# Fitting a nanobody to a charged surface on an Rrf2 regulator

A charged protein surface is already well served by water, and a binder must replace the interactions it displaces. The site considered here, on an Rrf2 family transcriptional regulator from unclassified Chloroflexota, combines a glutamate-rich helix, several basic side chains and a small nonpolar patch. The problem is to find side chains that suit each of these neighboring surfaces.

Target sequence: MRISTKGEYGIRAMLDLAHHYGEGYIQSSDIAERHQIPENYLCQLLITLRKAGLIRSRRGPQGGHMLSRPPEQISMAAVVIALEGPVAPMSCAQEGIVHDCHLGEACAVREVWLQITEATEKILEETSFRSLLQREKEGLAIRN

Starting nanobody sequence: EVQLVESGGGLVQAGGSLRLSCVASGITGPLKSVAWYRQPPGNERDWVATIRREKIFYADSVKGRFTVSRDNAKNTLYLQMNSLEPEDTATYYCWDERRQIWGQGTLVTVSS

Structure prediction before any mutation:
Amino acid sequence: MRISTKGEYGIRAMLDLAHHYGEGYIQSSDIAERHQIPENYLCQLLITLRKAGLIRSRRGPQGGHMLSRPPEQISMAAVVIALEGPVAPMSCAQEGIVHDCHLGEACAVREVWLQITEATEKILEETSFRSLLQREKEGLAIRN
Amino acid sequence: EVQLVESGGGLVQAGGSLRLSCVASGITGPLKSVAWYRQPPGNERDWVATIRREKIFYADSVKGRFTVSRDNAKNTLYLQMNSLEPEDTATYYCWDERRQIWGQGTLVTVSS
Repeated sequence: MRISTKGEYGIRAMLDLAHHYGEGYIQSSDIAERHQIPENYLCQLLITLRKAGLIRSRRGPQGGHMLSRPPEQISMAAVVIALEGPVAPMSCAQEGIVHDCHLGEACAVREVWLQITEATEKILEETSFRSLLQREKEGLAIRN
Repeated sequence: EVQLVESGGGLVQAGGSLRLSCVASGITGPLKSVAWYRQPPGNERDWVATIRREKIFYADSVKGRFTVSRDNAKNTLYLQMNSLEPEDTATYYCWDERRQIWGQGTLVTVSS
């Protein structure tokens, strides 16, 4: 799996919204400034995240963006899938989508792709944005 | 084609109960990370409850009154709603995180 600039910036935006959860709506210009994201690009990402149900948006001077649910309820998987698509290395290994992957030599290889897909999904699904914020705080708290 | 279809909505008096179902069709794997949302009339869609693999989470407004469950043998997500209040009036939607799809919704109306 390879994360593009879209995925990287989208994850930064989601982390910012998670950090400010409970503070009301956050303006895209503030997110862009804090995380050095081109604002036009960020606006496109926020549309995608909103369509995926991950954020809520409101127009006007009191408007902006916020997480649609608490950070502990938003997995890294949800954001990665919304921005990058399925995490499977091959189409025949995508869970929940019916595919015709009838290739003779690929049956054994497909099993390996399924294992990789499951492991990747498990890691991403078990990683919430609340846990990411916690890891950031622990990383900043120097142990030595 | 992957589809989510909600059912079980209807009119109920305050204090009553309803059980919503969301049946998934056209899927090849289990329902792992799934959620219920609701959209009150004239308002934005609000989160209600999530099953994320083995963990279950509820919005504060429904804790103790609503119970979410999943039956992977039937590819079905359930929402048991007890002690309903007029504020629970909304169209209820199920959501599959991994497949990034919404159901069409089922209307719940709670009269006082």

All structures and binding effects described here are computed, and none has been measured. Each step edits the baseline, the best design so far, and is judged against it.

## Step 1: S33G

Ser33, in the binder's first recognition loop (CDR1), only grazes the target's Glu125. Replacing it with glycine is predicted to diminish binding. Gly33 makes no lasting contact, and the binder's Arg52 now lies near the like-charged target Arg69. That repulsion, or a more flexible backbone, may explain the loss.

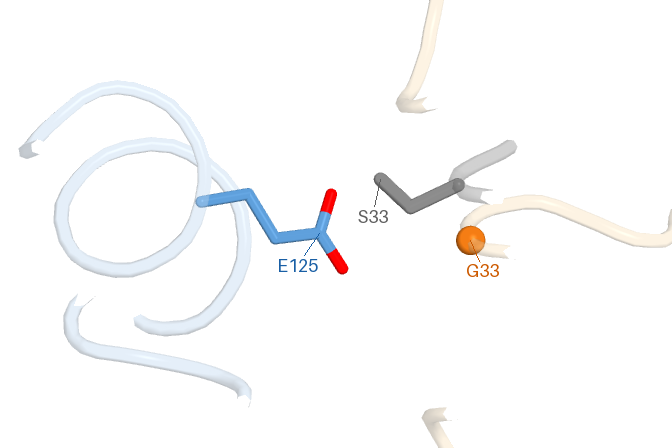
S33G beside target Glu125, with the old side chain in gray, the new one in orange and target residues in blue. Only one of the repeated predictions is pictured each time, with dashes for its possible hydrogen bonds; the discussion ignores those that don't recur across predictions.

## Step 2: F57L

Leucine replaces Phe57 of CDR2, whose ring rests against target Gln73. The variant scores below the baseline. Leu57 still meets Gln73, but the binder's Trp47 loses contact with target Pro70. Despite contacts gained elsewhere, the smaller side chain may support this patch less well than a flat ring.

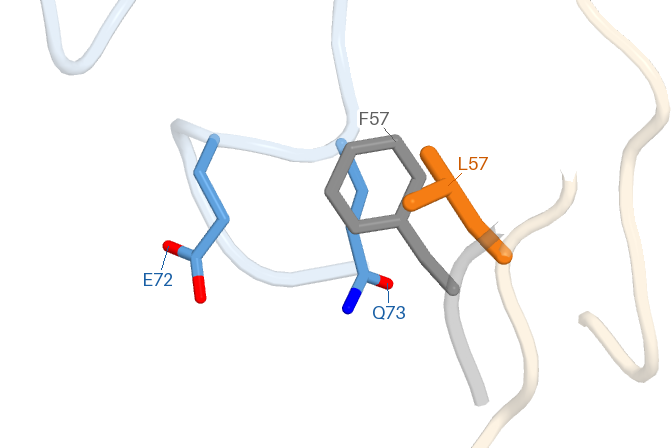
F57L with target Glu72 and Gln73.

## Step 3: R53Y

Arg53 of CDR2 forms salt bridges with target Glu118 and Glu125 and lies against Lys122 and Glu125. With tyrosine in its place, predicted binding is weaker. The complex cannot be modelled reliably, so there are no new contacts to interpret. The starting design may depend on this charge to engage the acidic helix.

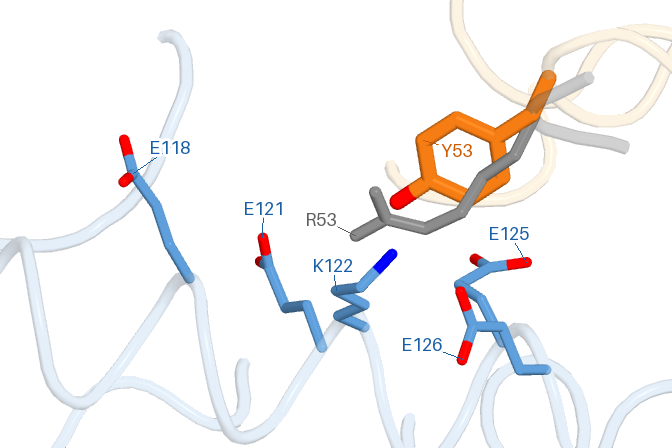
R53Y with target Glu118, Glu121, Lys122, Glu125 and Glu126.

## Step 4: R53H and F57Y

Histidine replaces the binder's Arg53, the partner of target Glu118 and Glu125, while tyrosine replaces Phe57 beside target Gln73. Predicted affinity decreases, leaving the starting design as the baseline. His53 touches target Lys122 and hydrogen-bonds to Glu125 but forms no salt bridge, and Tyr57 stays against Gln73. A mostly neutral histidine plausibly attracts the helix less, though the effects of the two edits cannot be separated.

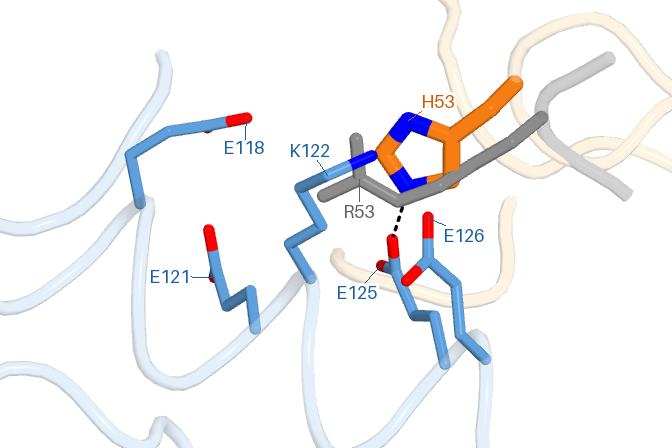
R53H near target Glu118, Lys122 and Glu125.

## Step 5: G29R

Gly29 of CDR1 has no persistent contact with the target. Changing it to arginine is predicted to boost binding, and the variant becomes the baseline.

Arg29 forms salt bridges with target Glu118 and Glu121, while its backbone and the neighboring Thr28 hydrogen-bond to target Glu95. Other pairings shift: the binder's Lys32 releases Glu118, Arg98 trades Glu95 for Glu125, and Arg53 reaches target Glu126. The gain probably comes from tying CDR1 to both the acidic helix and the Glu95 loop.

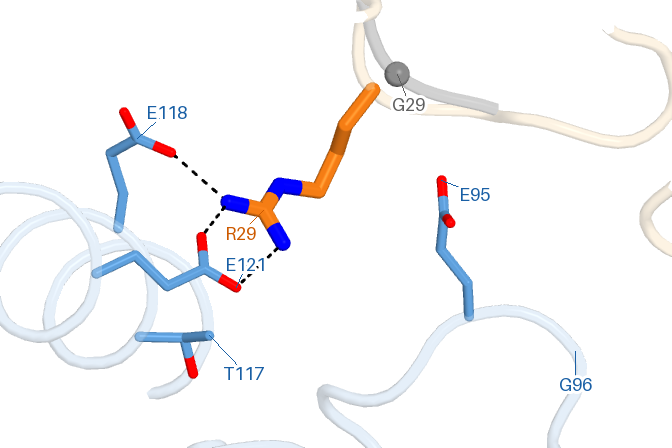
G29R with target Glu95, Gly96, Thr117, Glu118 and Glu121.

## Step 6: R99S

In the new baseline, Arg99 of CDR3 forms a salt bridge with target Glu95. Serine at this position scores below the baseline. Ser99 finds no stable partner, and the backbone of the binder's Arg29 also loses its hydrogen bond to Glu95. The long cationic side chain may help hold that glutamate where CDR1 can reach it.

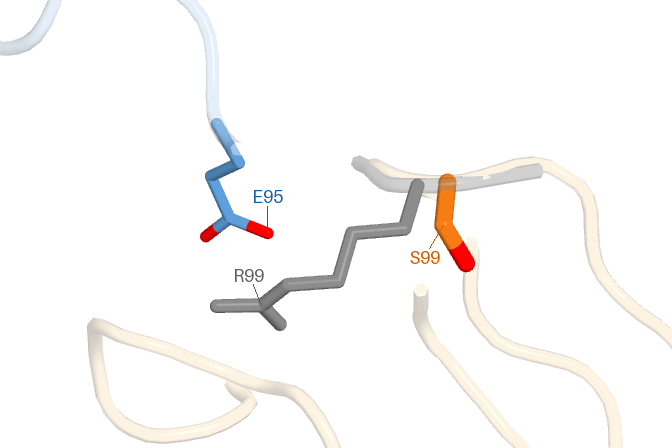
R99S beside target Glu95.

## Step 7: W95I and E97K

Two CDR3 residues change together. Trp95, in light contact with target Ala52, becomes isoleucine. Glu97, which hydrogen-bonds to target Ser75, rests on Ala78 and sits near the like-charged Glu125, becomes lysine. Predicted binding is far weaker, and no dependable model of the complex emerges. Losing a large ring and placing a positive charge near target Arg69 could both contribute, but this step isolates neither.

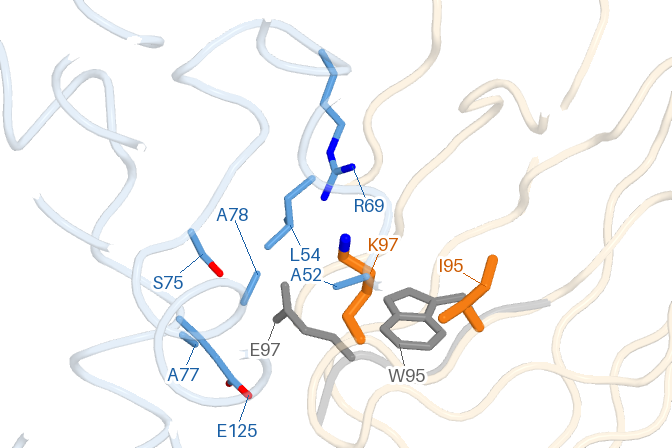
W95I and E97K laid onto the baseline's pose, with target residues including Ala52, Arg69, Ser75, Ala78 and Glu125.

## Step 8: R52Q and R98L

Arg52 of CDR2, which hydrogen-bonds to the backbone of target Glu72 and Gln73, becomes glutamine. Arg98 of CDR3, paired with target Glu118, Glu121 and Glu125, becomes leucine. Predicted affinity increases, and both edits enter the baseline.

Gln52 hydrogen-bonds to the backbone of target Glu125, and Leu98 lies against target Ile81 and Glu125. The binder's Lys32 takes up Glu118 and Glu121, and its Ser33 bonds to Glu125, although its Glu97 leaves Ser75 and Ala78. A possible reading is that leucine adds nonpolar contact while lysine takes over charge pairing. Neither edit can be credited alone.

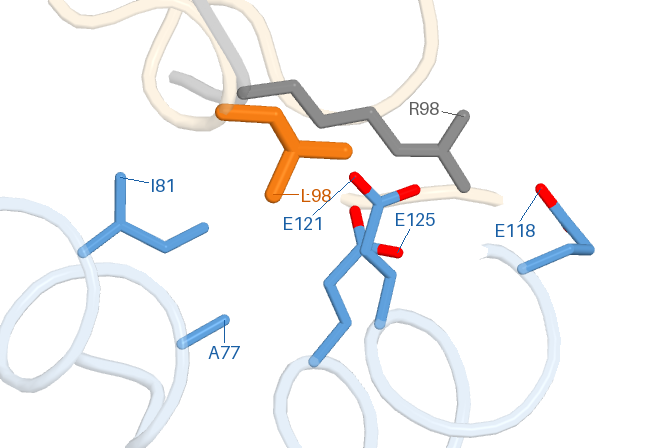
R98L with target Ala77, Ile81, Glu118, Glu121 and Glu125.

## Step 9: E97D

The binder's Glu97 now forms a salt bridge with target Arg69. Aspartate offers the same charge on a side chain shorter by one methylene group. This variant scores above the baseline and replaces it. Asp97 keeps the salt bridge and also rests against target Ala78, suggesting that the shorter side chain fits more neatly between the two.

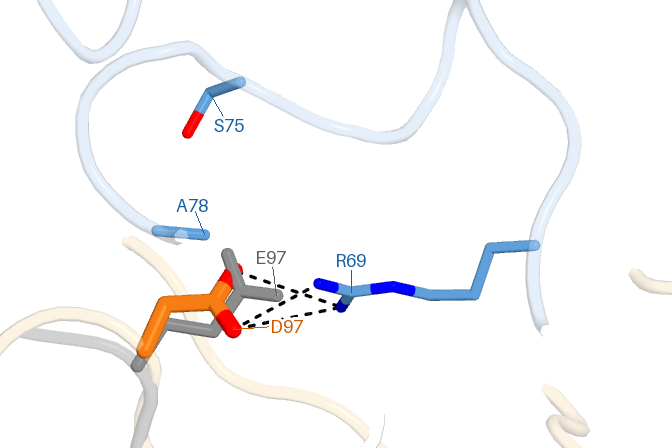
E97D with target Arg69, Ser75 and Ala78.

## Step 10: G26D

Aspartate replaces Gly26 of CDR1, which only brushes target Glu95. Predicted affinity decreases sharply. Asp26 holds no contact of its own, and the binder's Thr28 and Arg29 lose their hydrogen bonds to Glu95. The new carboxylate may repel that glutamate, or the loop may need a backbone shape that glycine adopts more easily.

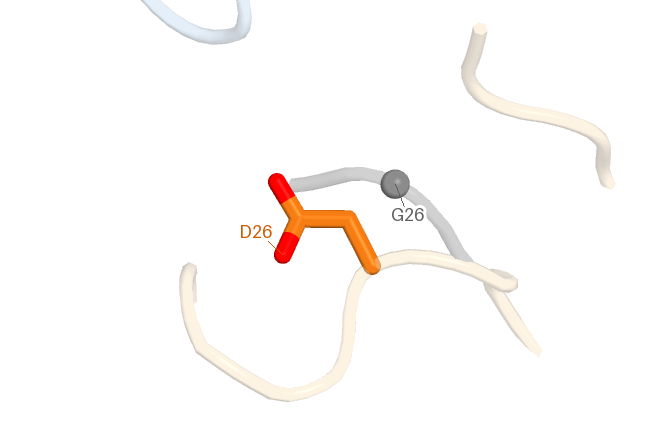
G26D, with no target residue near enough to be drawn.

## Step 11: R29S and R53Y

The binder's Arg29, paired with target Glu118 and Glu121, becomes serine, and its Arg53, paired with Glu118 and Glu125, becomes tyrosine. Together the edits are predicted to diminish binding. Ser29 keeps only the backbone bond to target Glu95, and Tyr53 leans on Glu125. The binder's Lys32, Ser33 and Gln52 also lose contacts with the helix. Poorer charge matching is a likely cause, with each edit's share unknown.

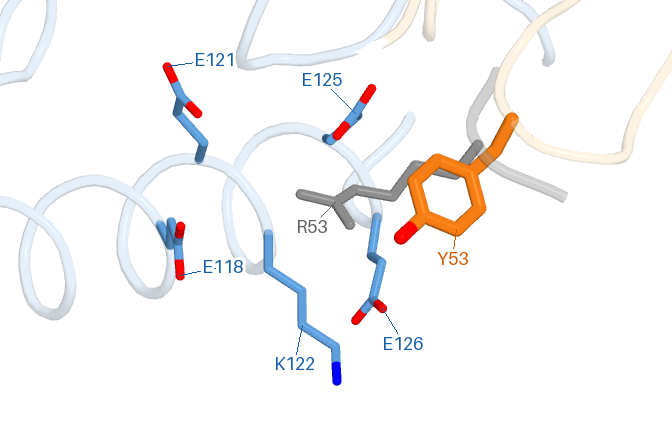
R53Y alongside target Glu118, Glu121, Lys122, Glu125 and Glu126.

## Step 12: W95V

The binder's Trp95 lies against target Ala52. When valine takes its place, predicted binding is weaker. Val95 makes only glancing contact with target Arg69, and the binder's Lys32 loses its salt bridge with Glu121. A small branched side chain probably cannot span the space that the indole ring fills.

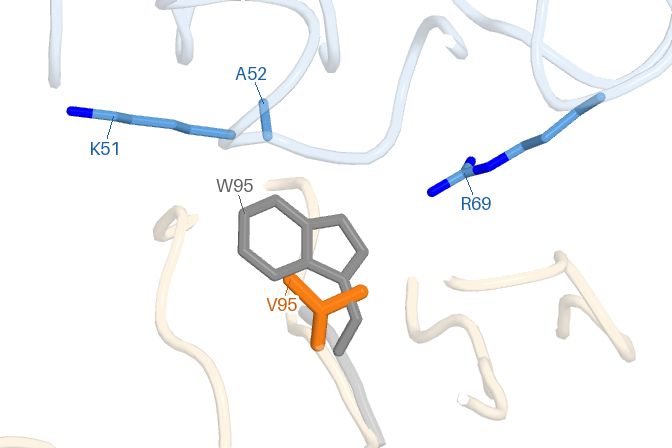
W95V with target Lys51, Ala52 and Arg69.

## Step 13: D97T

Threonine replaces the binder's Asp97, which pairs with target Arg69 and touches Ala78. The result scores below the baseline. Thr97 retains the Ala78 contact without the salt bridge, and the binder's Trp47 slips off target Pro70. Because threonine and aspartate are similar in size, the missing charge is the likelier explanation.

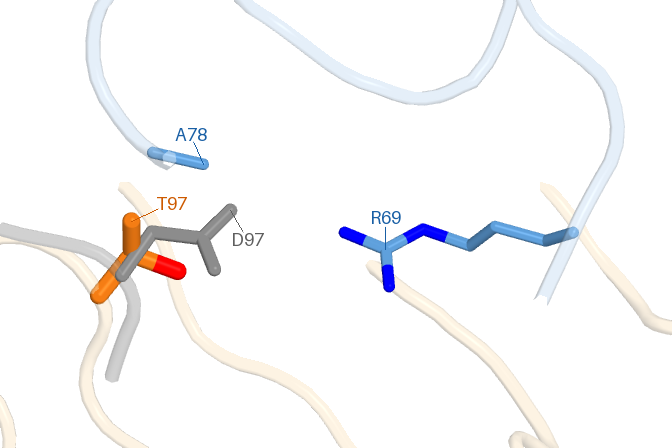
D97T with target Arg69 and Ala78.

## Step 14: T28H

Thr28 of CDR1 hydrogen-bonds to target Glu95 through both backbone and side chain. With histidine here, predicted affinity is essentially unchanged, and the baseline keeps threonine. His28 preserves the backbone bond alone, which suggests that the threonine hydroxyl adds little.

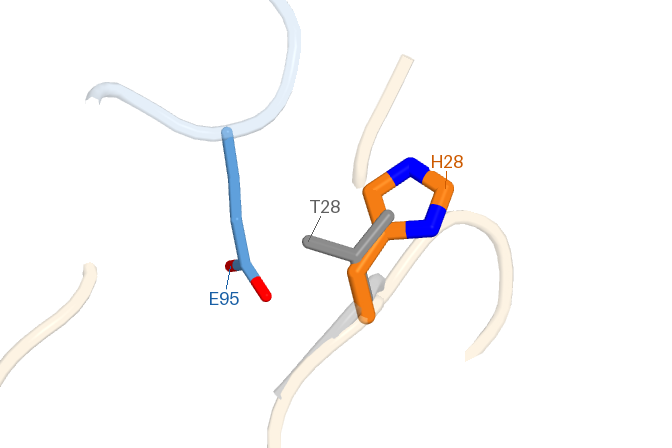
T28H beside target Glu95.

## Step 15: L98Y

The binder's Leu98, seated against target Ile81 and Glu125, becomes tyrosine. The variant scores about level with the baseline and is not retained. Tyr98 keeps those contacts, reaches target Glu121 and hydrogen-bonds to Glu125, while the binder's Ser33 loses its own bond to Glu125. The gains and the loss may roughly cancel.

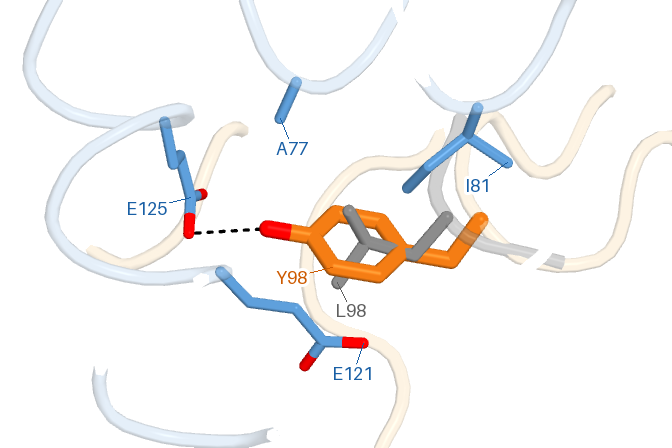
L98Y with target Ala77, Ile81, Glu121 and Glu125.

## Step 16: R53G

Glycine replaces the binder's Arg53, removing a side chain that pairs with target Glu118 and Glu125 and lies along Lys122. Predicted binding is about the same, and the baseline stands. Gly53 has no lasting contact. The binder's Lys32 moves from Glu118 and Glu121 to Glu125, and its Arg29 releases Glu118.

The contacts do not fully explain the contrast with steps 3 and 4. Arg53 may matter less in this remodelled interface, or the rings tried earlier may carry costs that glycine avoids.

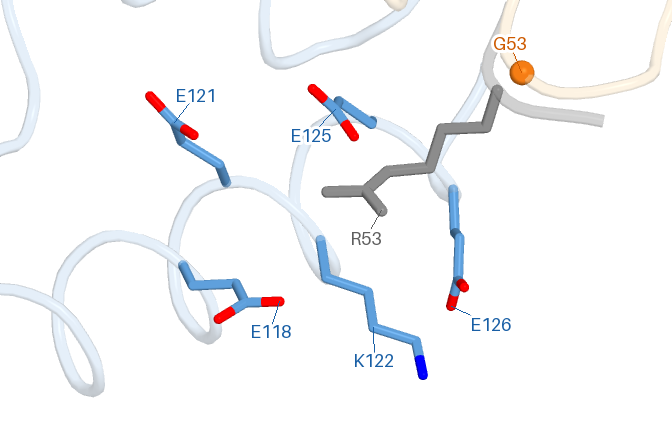
R53G with target Glu118, Glu121, Lys122, Glu125 and Glu126.

## Step 17: K32L

Lys32 of CDR1 forms salt bridges with target Glu118 and Glu121. Substituting leucine leaves predicted affinity much as it was, so lysine stays. Leu32 just skims target Glu125, and the binder's Arg29 loses its pairing with Glu118. The lysine's salt bridges may do little more than repay the cost of shedding water, especially with arginines nearby.

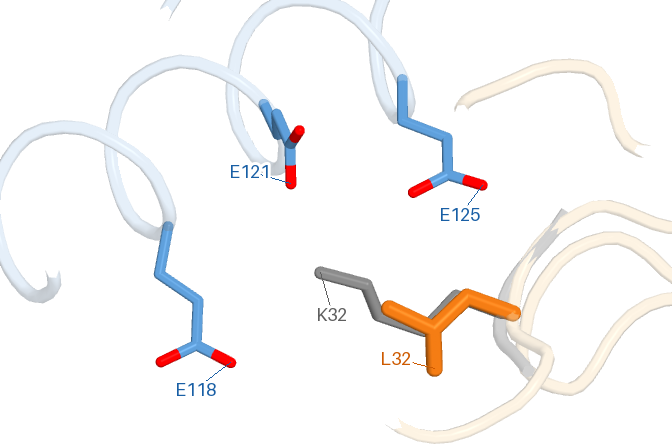
K32L with target Glu118, Glu121 and Glu125.

## The design with G29R, R52Q, E97D and R98L

The best design is the baseline established in step 9. It scores far above the starting nanobody, and its interface is modelled with confidence.

Final nanobody sequence: EVQLVESGGGLVQAGGSLRLSCVASGITRPLKSVAWYRQPPGNERDWVATIQREKIFYADSVKGRFTVSRDNAKNTLYLQMNSLEPEDTATYYCWDDLRQIWGQGTLVTVSS

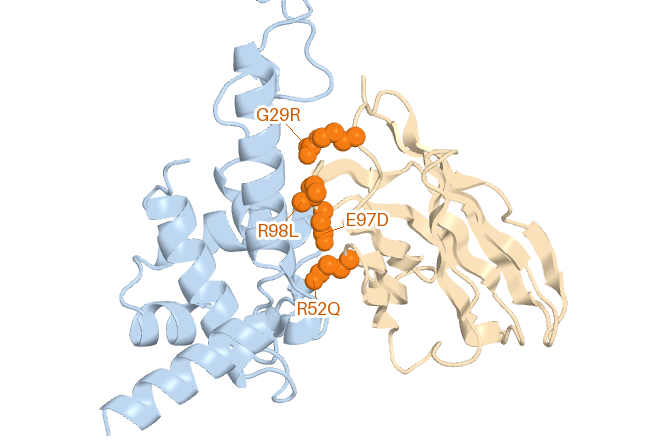
The final complex, with the target in pale blue, the binder in pale orange and the side chains that differ from the start as orange spheres.

## What this target wants from a binder

Along the acidic helix, the predictions favor well-placed positive charge, most clearly an arginine at binder position 29 facing target Glu118 and Glu121. Not every salt bridge carries weight: in the final design, either Lys32 or Arg53 can be replaced singly with little predicted effect. Binder position 98 accepts leucine or tyrosine against target Ile81, and the gain with leucine is seen in combination with Gln52.

At target Glu95, the predictions favor the binder's Arg99 together with backbone hydrogen bonds from positions 28 and 29. Position 28 tolerates histidine, whereas position 26 is better left as glycine than made acidic.

Around target Arg69, they favor a carboxylate at binder position 97, preferably aspartate. Nearby aromatic side chains supply the packing, with the binder's Trp95 on target Ala52 and its Phe57 on Glu72 and Gln73. Framework contacts, including Tyr37 and Trp47 with target Arg69 and Asp46 with target Arg56, appear in the model but are untested by edits.

The changes to avoid, on these predictions, are shrinking the aromatic residues at binder positions 57 and 95, removing the charge at 97 or 99, giving up Arg29 and Arg53 together, and placing aspartate at position 26.